The target was a DNA-binding MarR family transcriptional regulator from Microbacterium.

Target sequence: MSTPLQQEIGRTERVLDALLTERVLEGGPFGSVTEWVAANILAIASLTTTDLQGALAVRAGDLDVTLERMSNAGLVMIDGDRVTLSASGLSALQAGRIKTSHVASRITQAITSADREATVRTLSAVRDIASRFRESGIPAK

Starting nanobody binder, numbered sequentially along its chain: QVQLQESGGGLVQAGGSLRLSCAVSGIVVSVHFMYWYRQAPGKQRELVAIIADNGFTLYADSAKGRFTISRDNTKNTVYLQMDNLKPEDTAVYYCNADDGFGQYWGQGTQVTVSS

This is the structural model for those sequences.
Amino acid sequence: MSTPLQQEIGRTERVLDALLTERVLEGGPFGSVTEWVAANILAIASLTTTDLQGALAVRAGDLDVTLERMSNAGLVMIDGDRVTLSASGLSALQAGRIKTSHVASRITQAITSADREATVRTLSAVRDIASRFRESGIPAK
Amino acid sequence: QVQLQESGGGLVQAGGSLRLSCAVSGIVVSVHFMYWYRQAPGKQRELVAIIADNGFTLYADSAKGRFTISRDNTKNTVYLQMDNLKPEDTAVYYCNADDGFGQYWGQGTQVTVSS
């Protein structure tokens, strides 16, 4: 019997999260995967707290706690409701991106274009279906 | 092998409209954000719009009310609909993707708005 697709997605996500935590974030100033993702978003643009919450979506969790920790670590600057990645935050992000870019390159090289495209389509379909159930609820039957 | 190909730029009169397209290929990890930047001659790159995989969108103040970002997951394509164009919108427009591990840039498409 083949392993259910959602189990393979979860297994893969856990390995990637462990890699990120243990080899990219370890010893650096970001305290969690949520902080890493937030920094990546903030490198694109300064955002209000509300916009950052929207962009982080399910990862947002306790955003106030996350931002307080990041601010205390000098990774972000908060002015009213606007959050900006600091120079220190950008430098730390760039250092981590050297490592993650190497991983992304190795994954891209190991997999054919056709398999990559099929995988993206499959994952998009799974996200769409799951999102609809989150919005509408799961039928009792 | 990741490729981003923009199209749909060109010359348009002020007040007109253009629709930019960005076809993405070669990405094997989930693309969290896709976005458009623009760069006018002699200026720094400026964010125009962001779309996340959950449908969240964000617009620069200069684009709000005039530009609309959207994505077609079946074609792995991102669009930027630009309405009521102004000469100050003249720039090279770049499509970008961020998959949490790396950032990818397209080659750009020229948009020229004449008065």
């Amino acid at each position: 019997m083949s392993t259910p697709l959602q189990q393979e997605i979860g297994r893969t996500e856990r390995v990637l999260d462990a890699l990120l935590t243990e080899r990219v974030l370890e010893g650096g100033p970001f305290g969690s995967v949520t902080e890493w993702v937030a920094a990546n978003i903030l490198a694109i643009a300064s955002l209000t707290t509300t916009d950052l919450q929207g962009a982080l979506a399910v990862r947002a969790g306790d955003l106030d706690v996350t931002l307080e920790r990041m601010s205390n670590a000098g990774l972000v600057m908060i002015d009213g409701d606007r959050v900006t990645l600091s120079a220190s935050g950008l430098s730390a992000l760039q250092a981590g991106r050297i490592k993650t870019s190497h991983v992304a390159s190795r994954i891209t090289q190991a997999i054919t274009s056709a398999d990559r495209e099929a995988t993206v389509r499959t994952l998009s379909a799974v996200r769409d279906i799951a999102s609809r159930f989150r919005e509408s609820g799961i039928p009792a039957k | 092998q990741v490729q981003l190909q923009e199209s749909g730029g060109g010359l348009v009169q002020a007040g007109g409209s253009l629709r930019l397209s960005c076809a993405v290929s070669g990405i094997v990890v989930s693309v969290h954000f896709m976005y458009w930047y623009r760069q006018a001659p002699g200026k720094q790159r400026e964010l125009v719009a962001i779309i996340a995989d959950n449908g969240f969108t964000l617009y620069a103040d200069s684009a709000k009310g005039r530009f609309t970002i959207s994505r077609d997951n079946t074609k792995n394509t991102v669009y930027l609909q630009m309405d009521n164009l102004k000469p100050e919108d003249t720039a090279v427009y770049y499509c970008n993707a961020d998959d949490g591990f790396g950032q990818y840039w397209g080659q750009g498409t020229q948009v020229t708005v004449s008065s």

All structures and outcomes here were computed with a structure prediction model rather than measured, and real binding may differ.

## Round 1: Positions 32 and 104

H32Y+Y104R ranked far worse than the starting design. Binder H32, in CDR1, had made no consistent contact, and binder Y104, in CDR3, had only grazed target A104. Even so, the variant could not be placed reliably on the target. The old contacts did not explain so large a drop.

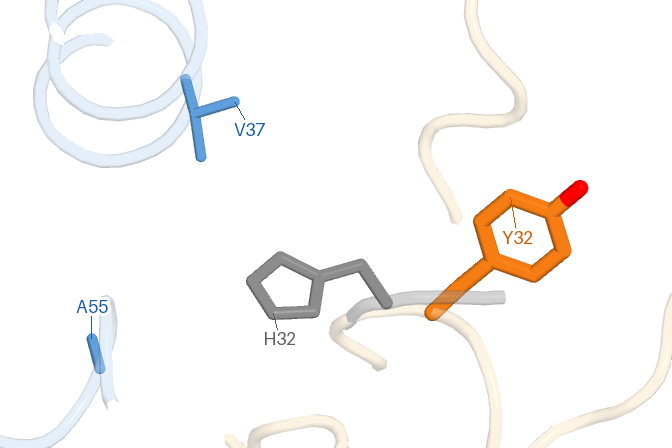
H32Y near target V37 and A55, with the variant laid onto the earlier pose, the old side chain gray, the new one orange and target residues blue. These views use one predicted model apiece and draw its polar contacts as dashes; the text follows the consensus of the predictions, so the two can differ.

## Round 2: Positions 56, 58, 101 and 102

F56L+L58T+F101L+G102W was predicted to be severely damaging, leaving no dependable binding arrangement. In the starting binder, F56 had rested against target D51, G54 and A55, and F101 against target L16, T100 and V103. Leucine is hydrophobic but lacks a ring's broad face, so both patches may have lost packing. The other two changes could also have contributed.

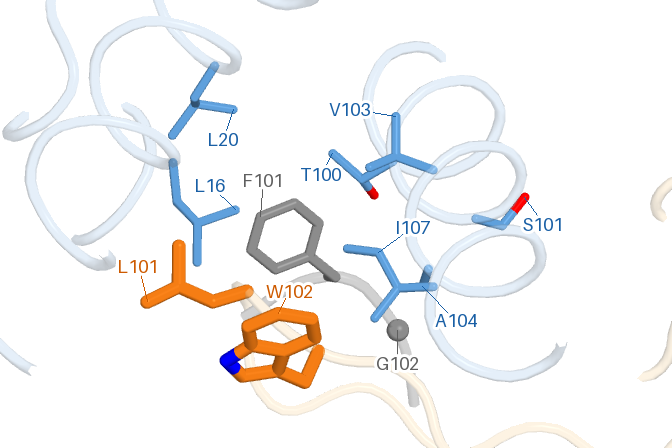
F101L+G102W with target L16, T100, S101 and V103.

## Round 3: Positions 28, 53, 101 and 102

With V28A+D53N+F101D+G102R, the binder ranked far below the start, and its position on the target became uncertain. F101D put a charge where a ring had met hydrophobic target side chains, and burying an unpaired charge is usually costly. That was one plausible cause, alongside the bulky arginine replacing a glycine next to target S101.

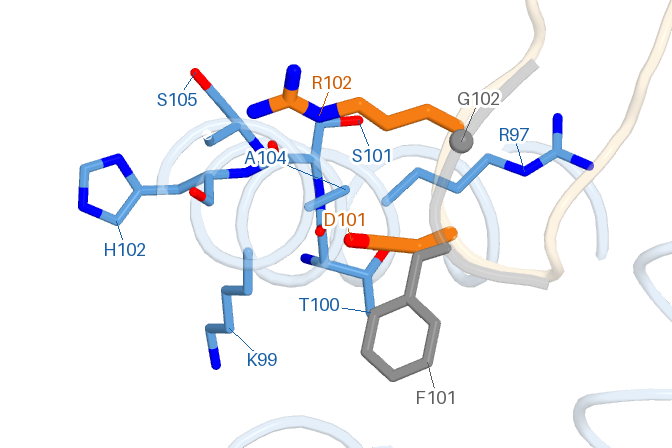
F101D+G102R laid onto the earlier pose, near target R97, T100, S101 and A104.

## Round 4: Positions 56 and 58

F56I+L58K ranked far worse than the starting design and gave no trustworthy complex. Both changes lay in CDR2, where F56 had covered target D51, G54 and A55, and L58 had touched target L47 and D51. A lysine might have paired with target D51, but any such benefit was apparently outweighed by giving up the ring, the hydrophobic leucine or both.

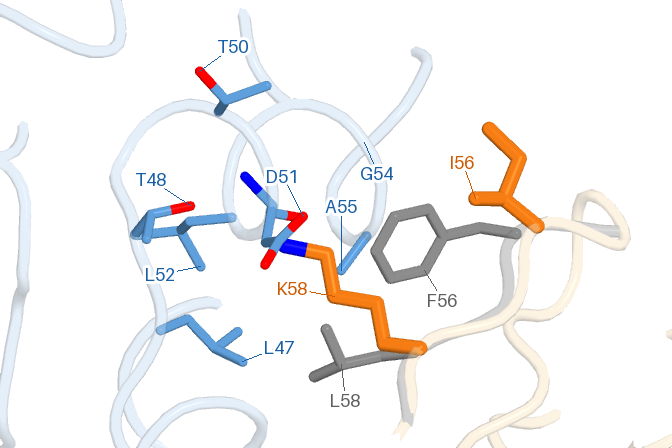
F56I+L58K overlaid on the earlier pose, beside target L47, D51, G54 and A55.

## Round 5: Positions 101 and 103

F101W+Q103V was predicted to be advantageous, and this variant became the best design so far. In CDR3, W101 kept the contacts with target L16, T100 and V103 and added target L19. Its backbone still hydrogen-bonded to target T100, though no longer to S101. Binder V103 only brushed target R97, to which the glutamine had hydrogen-bonded.

The design thus improved while giving up hydrogen bonds. The larger ring probably filled the hydrophobic space between target helices more fully, although neither change was tested alone.

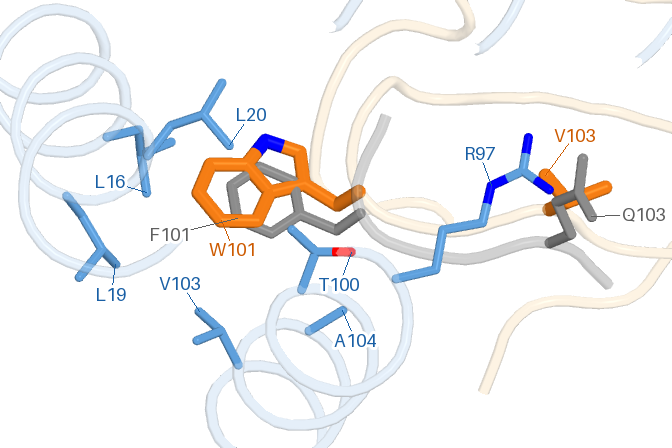
F101W+Q103V with target L16, L19, R97, T100 and V103.

## Round 6: Positions 31, 100, 101 and 103

V31A+G100L+W101F+V103Q ranked far worse than the round 5 design, with no reliable placement. Two changes simply restored starting residues, so the loss of a defined complex pointed to V31A, G100L or both. Binder V31 had lacked a lasting contact, while G100 had just reached target W36. Leucine may have crowded that spot or altered the shape of CDR3.

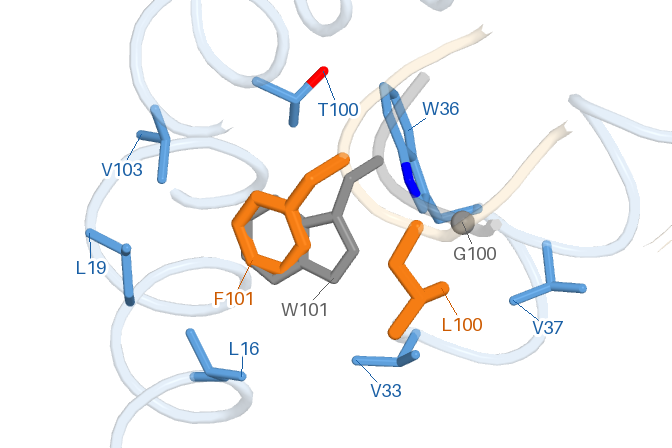
W101F+G100L among target L16, L19, W36 and V37.

## Round 7: Positions 33, 56, 58 and 100

F33Y+F56Y+L58I+G100P ranked better than the round 5 design, and all four changes were carried forward. In CDR1, Y33 stayed against target I41 and A55, lost V37, and formed hydrogen bonds to target R59 and the backbone of A55. In CDR2, Y56 preserved the old ring's packing and added a hydrogen bond to target D51, while I58 kept the leucine's partners. The backbone of binder P100 hydrogen-bonded to target W36.

Elsewhere, binder V28 moved from target R116 to V120, binder L47 moved from target I44 to A45, and binder A52 met target A55. Binder W101 lost its backbone bond to target T100. The new hydroxyls and a proline-stiffened loop may each have helped, but their effects could not be separated.

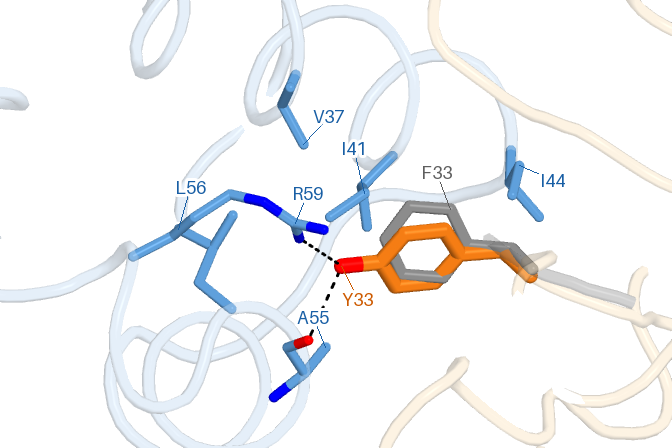
F33Y with target V37, I41, A55 and R59.

## Round 8: Positions 33, 52, 54 and 58

Y33T+A52L+N54R+I58E was predicted to be highly damaging relative to the round 7 design, and no clear complex emerged. Threonine removed the binder ring lying against target I41 and A55, and arginine replaced an asparagine bonded to the backbone of target G54. I58E also put an acid where it could repel target D51. Any of these might have disrupted the fit.

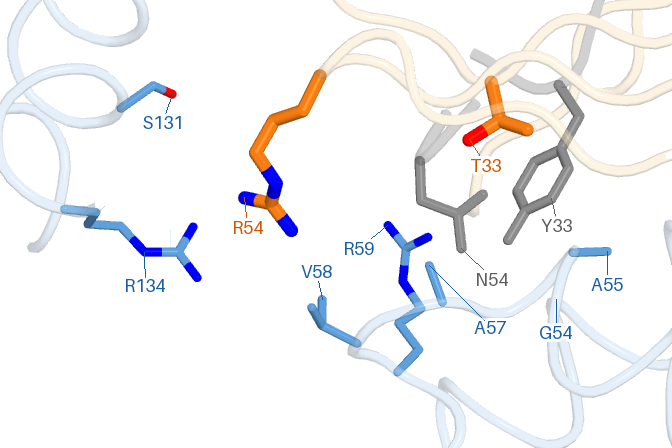
Y33T+N54R near target G54, A55, A57 and R59.

## Round 9: Positions 100 and 101

The pair P100T+W101L ranked far worse than the best design so far and left the binder's placement unresolved. Binder W101 had by then spanned target L16, L19, L20, T100 and V103, a surface that leucine was probably too small to cover. Losing proline may also have loosened the loop beside target W36.

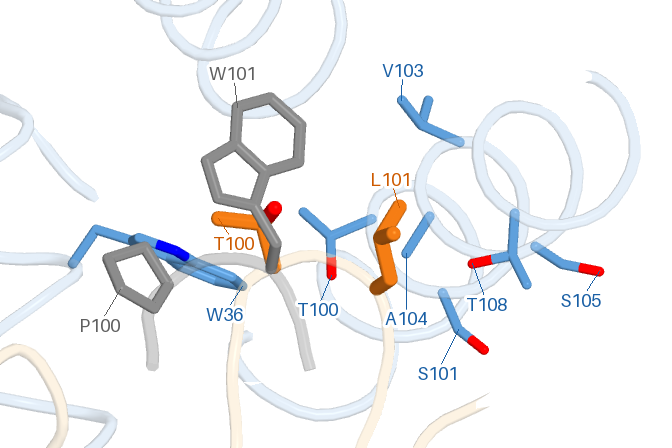
W101L+P100T superimposed on the earlier pose, with target W36, T100 and V103.

## Round 10: Positions 50, 53, 101 and 103

Heavy damage was predicted for I50M+D53E+W101T+V103W, which gave no credible bound arrangement. The small, polar threonine was unlikely to replace binder W101 against the target leucines, and a tryptophan two positions along did not rescue the design. The CDR2 changes also put at risk the packing on target I44 and a salt bridge to target R59.

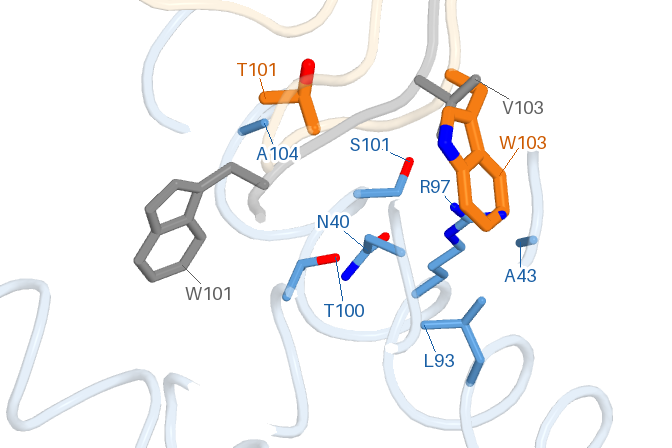
W101T+V103W laid onto the earlier pose, near target N40, R97 and T100.

## Round 11: Positions 33, 56, 58 and 98

Y33F+Y56H+I58L+D98S ranked far worse than the round 7 design. Binder F33 kept its packing without the tyrosine's hydrogen bonds, and L58 kept the same partners. H56, however, retained only target G54, losing D51 and A55. In CDR3, D98 had lain against target N40 and I44 and paired with R97, whereas S98 scarcely reached N40. Binder I50 also came away from target I44. Thinner packing around binder positions 56 and 98 was a likely cause.

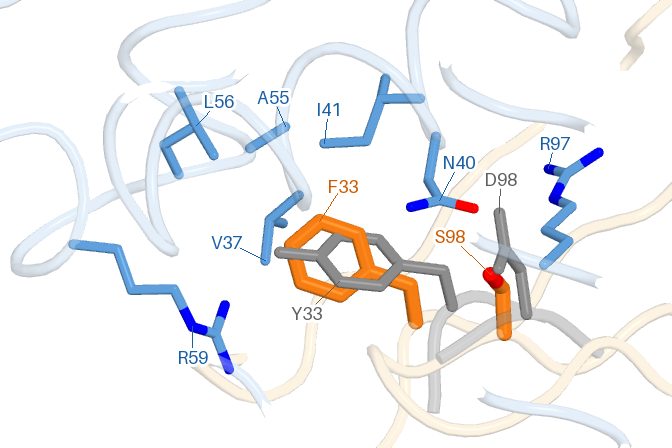
Y33F+D98S with target N40, I41, A55, R59 and R97.

## Round 12: Positions 31, 53, 56 and 103

V31I+D53S+Y56K+V103Y was predicted to be strongly damaging, and the binder shifted on the target. Binder K56 held none of the tyrosine's contacts, S53 lost the salt bridge to target R59, and Y35 left target I44. Binder Y103 gained a hydrogen bond to target R97, but this did not compensate. A flexible lysine seemed a poor substitute for the ring, even at a site next to the acidic target D51.

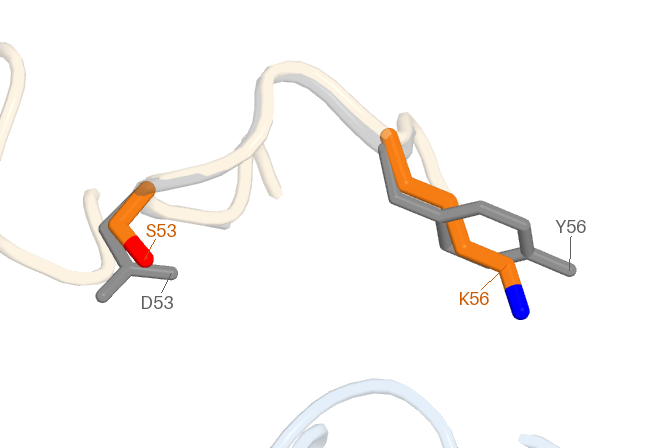
Y56K+D53S, with the old binder laid onto the new pose and no target residue near enough to draw.

## Round 13: Positions 33, 50, 58 and 100

Against the best design so far, Y33K+I50M+I58T+P100Q ranked far worse. Binder K33 only skimmed target A55, while M50 and T58 made no lasting contact. Framework Y37 also lost its hydrogen bond to the backbone of target I44. Binder Q100 kept the backbone bond to target W36 and added contact with target L20, which suggested that the harm came mainly from lost packing in CDR1 and CDR2.

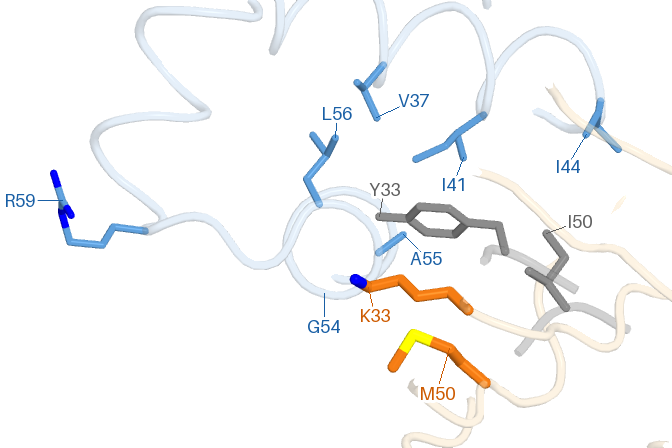
Y33K+I50M beside target I41, I44, A55 and R59.

## Round 14: Positions 26, 56, 58 and 98

G26R+Y56K+I58L+D98E ranked far below the round 7 design and displaced the binder. Binder R26 sat close to target R116, where the two positive charges probably repelled, and K56 again found no stable partner. E98 kept the aspartate's charge yet lost its packing and salt bridge, only grazing target V37 and N40. With the whole binder moving, no single change could be blamed.

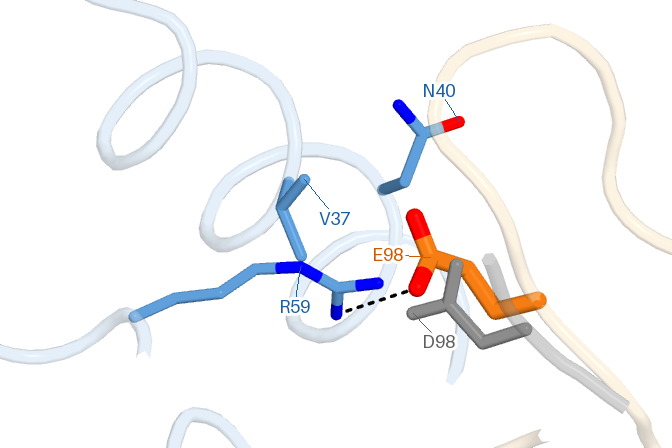
D98E near target V37, N40 and R59, with the old binder laid onto the new pose.

## Round 15: Positions 54, 58, 100 and 101

N54K+I58F+P100G+W101L was predicted to be very damaging, with no well-defined complex. Glycine at binder position 100 had been compatible with earlier complexes, whereas every variant with leucine at 101 lacked a reliable placement. Loss of that ring was therefore a leading suspect, though the two CDR2 changes remained possible causes.

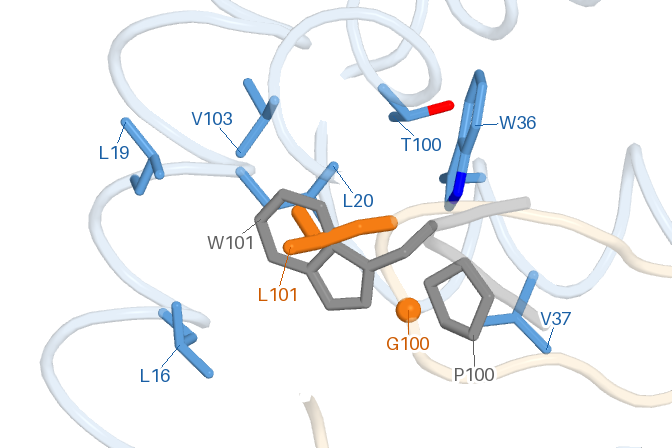
W101L+P100G among target L16, L19, L20 and W36.

## Round 16: Positions 28, 33, 35 and 98

V28I+Y33F+Y35W+D98F ranked better than the round 7 design and replaced it as the best design so far. Binder F98 gave up the salt bridge to target R97 but lay across target V37, N40, I41 and I44. Binder F33 traded its hydrogen bonds for renewed contact with target V37, and W35 stayed on target I44. Binder I28 reached target R127 as well as V120.

Elsewhere, binder W101 gained target V24, binder N54 added a hydrogen bond to the backbone of target A55, and binder D53 lost its salt bridge to target R59. Fuller burial of the largely hydrophobic helix face apparently outweighed the lost polar interactions, although the gain belonged to the four changes together.

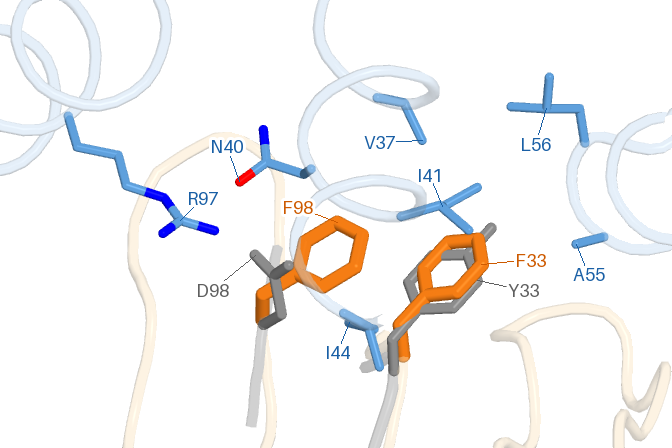
Y33F+D98F with target V37, N40, I41, I44 and A55.

## Round 17: Positions 35, 52, 58 and 98

W35M+A52F+I58V+F98Y ranked worse than the round 16 design and was not kept. Binder Y98 hydrogen-bonded to target N40 and R97 but no longer covered V37 or I41. Binder F52 reached target I41, while F33 left target V37 and A55 for I44. Binder M35 and V58 kept their predecessors' partners. The added hydroxyl and the bulk at position 52 may have rearranged a well-fitted cluster of rings, at a cost the new hydrogen bonds did not repay.

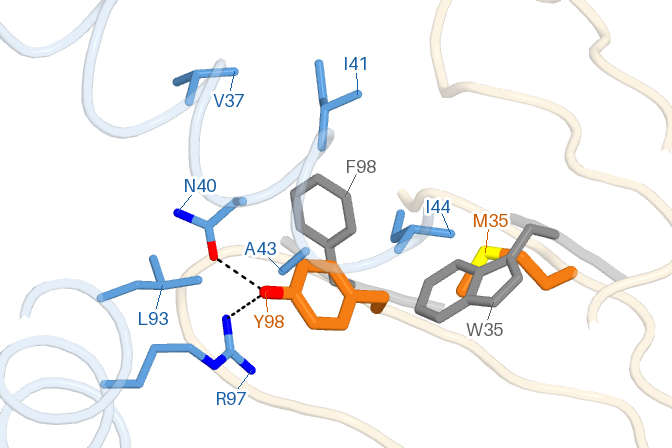
F98Y+W35M beside target V37, N40, I41, I44 and R97.

## The resulting design

The round 16 design was the best overall and ranked far better than the start. It carried V28I+Y35W+F56Y+L58I+D98F+G100P+F101W+Q103V, and its interface was predicted with confidence.

Final sequence: QVQLQESGGGLVQAGGSLRLSCAVSGIIVSVHFMWWYRQAPGKQRELVAIIADNGYTIYADSAKGRFTISRDNTKNTVYLQMDNLKPEDTAVYYCNAFDPWGVYWGQGTQVTVSS

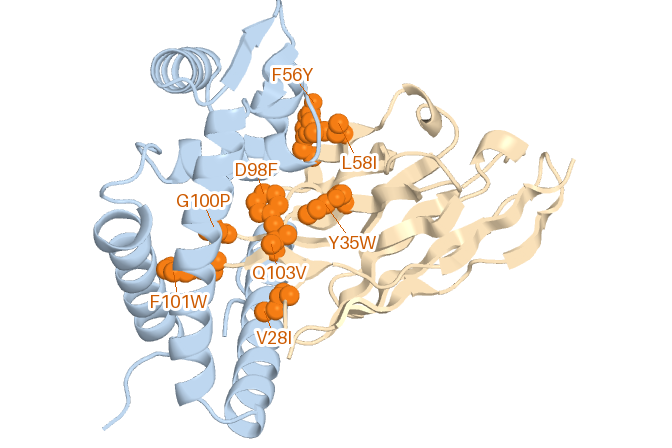
The whole final complex, with the target pale blue, the binder pale orange and side chains that differ from the start as orange spheres.

## What the predictions favored

The predictions favored aromatic packing at three sites. At binder position 101, tryptophan reached a hydrophobic patch formed by target L16, L19, L20, V24 and V103. Phenylalanines at binder positions 33 and 98, supported by W35, Y37 and I50, covered the target helix bearing V37, I41 and I44. At binder position 56, tyrosine lay over target D51, G54 and A55, with a branched hydrophobic residue at 58 meeting target L47.

Hydrogen bonds were favored where they accompanied this packing: binder Y56 to target D51, binder N54 and Y37 to the target backbone, and the backbone of binder P100 to target W36. Salt bridges to target R59 and R97 appeared dispensable.

The predictions disfavored binders that lost the ring at 33 or 101, had residues other than phenylalanine or tyrosine at 56, put polar or charged residues at 58, or brought a positive charge near target R116. These preferences were inferred from grouped changes, but together they favored keeping the target's hydrophobic surfaces covered and adding polar contacts only where that cover was preserved.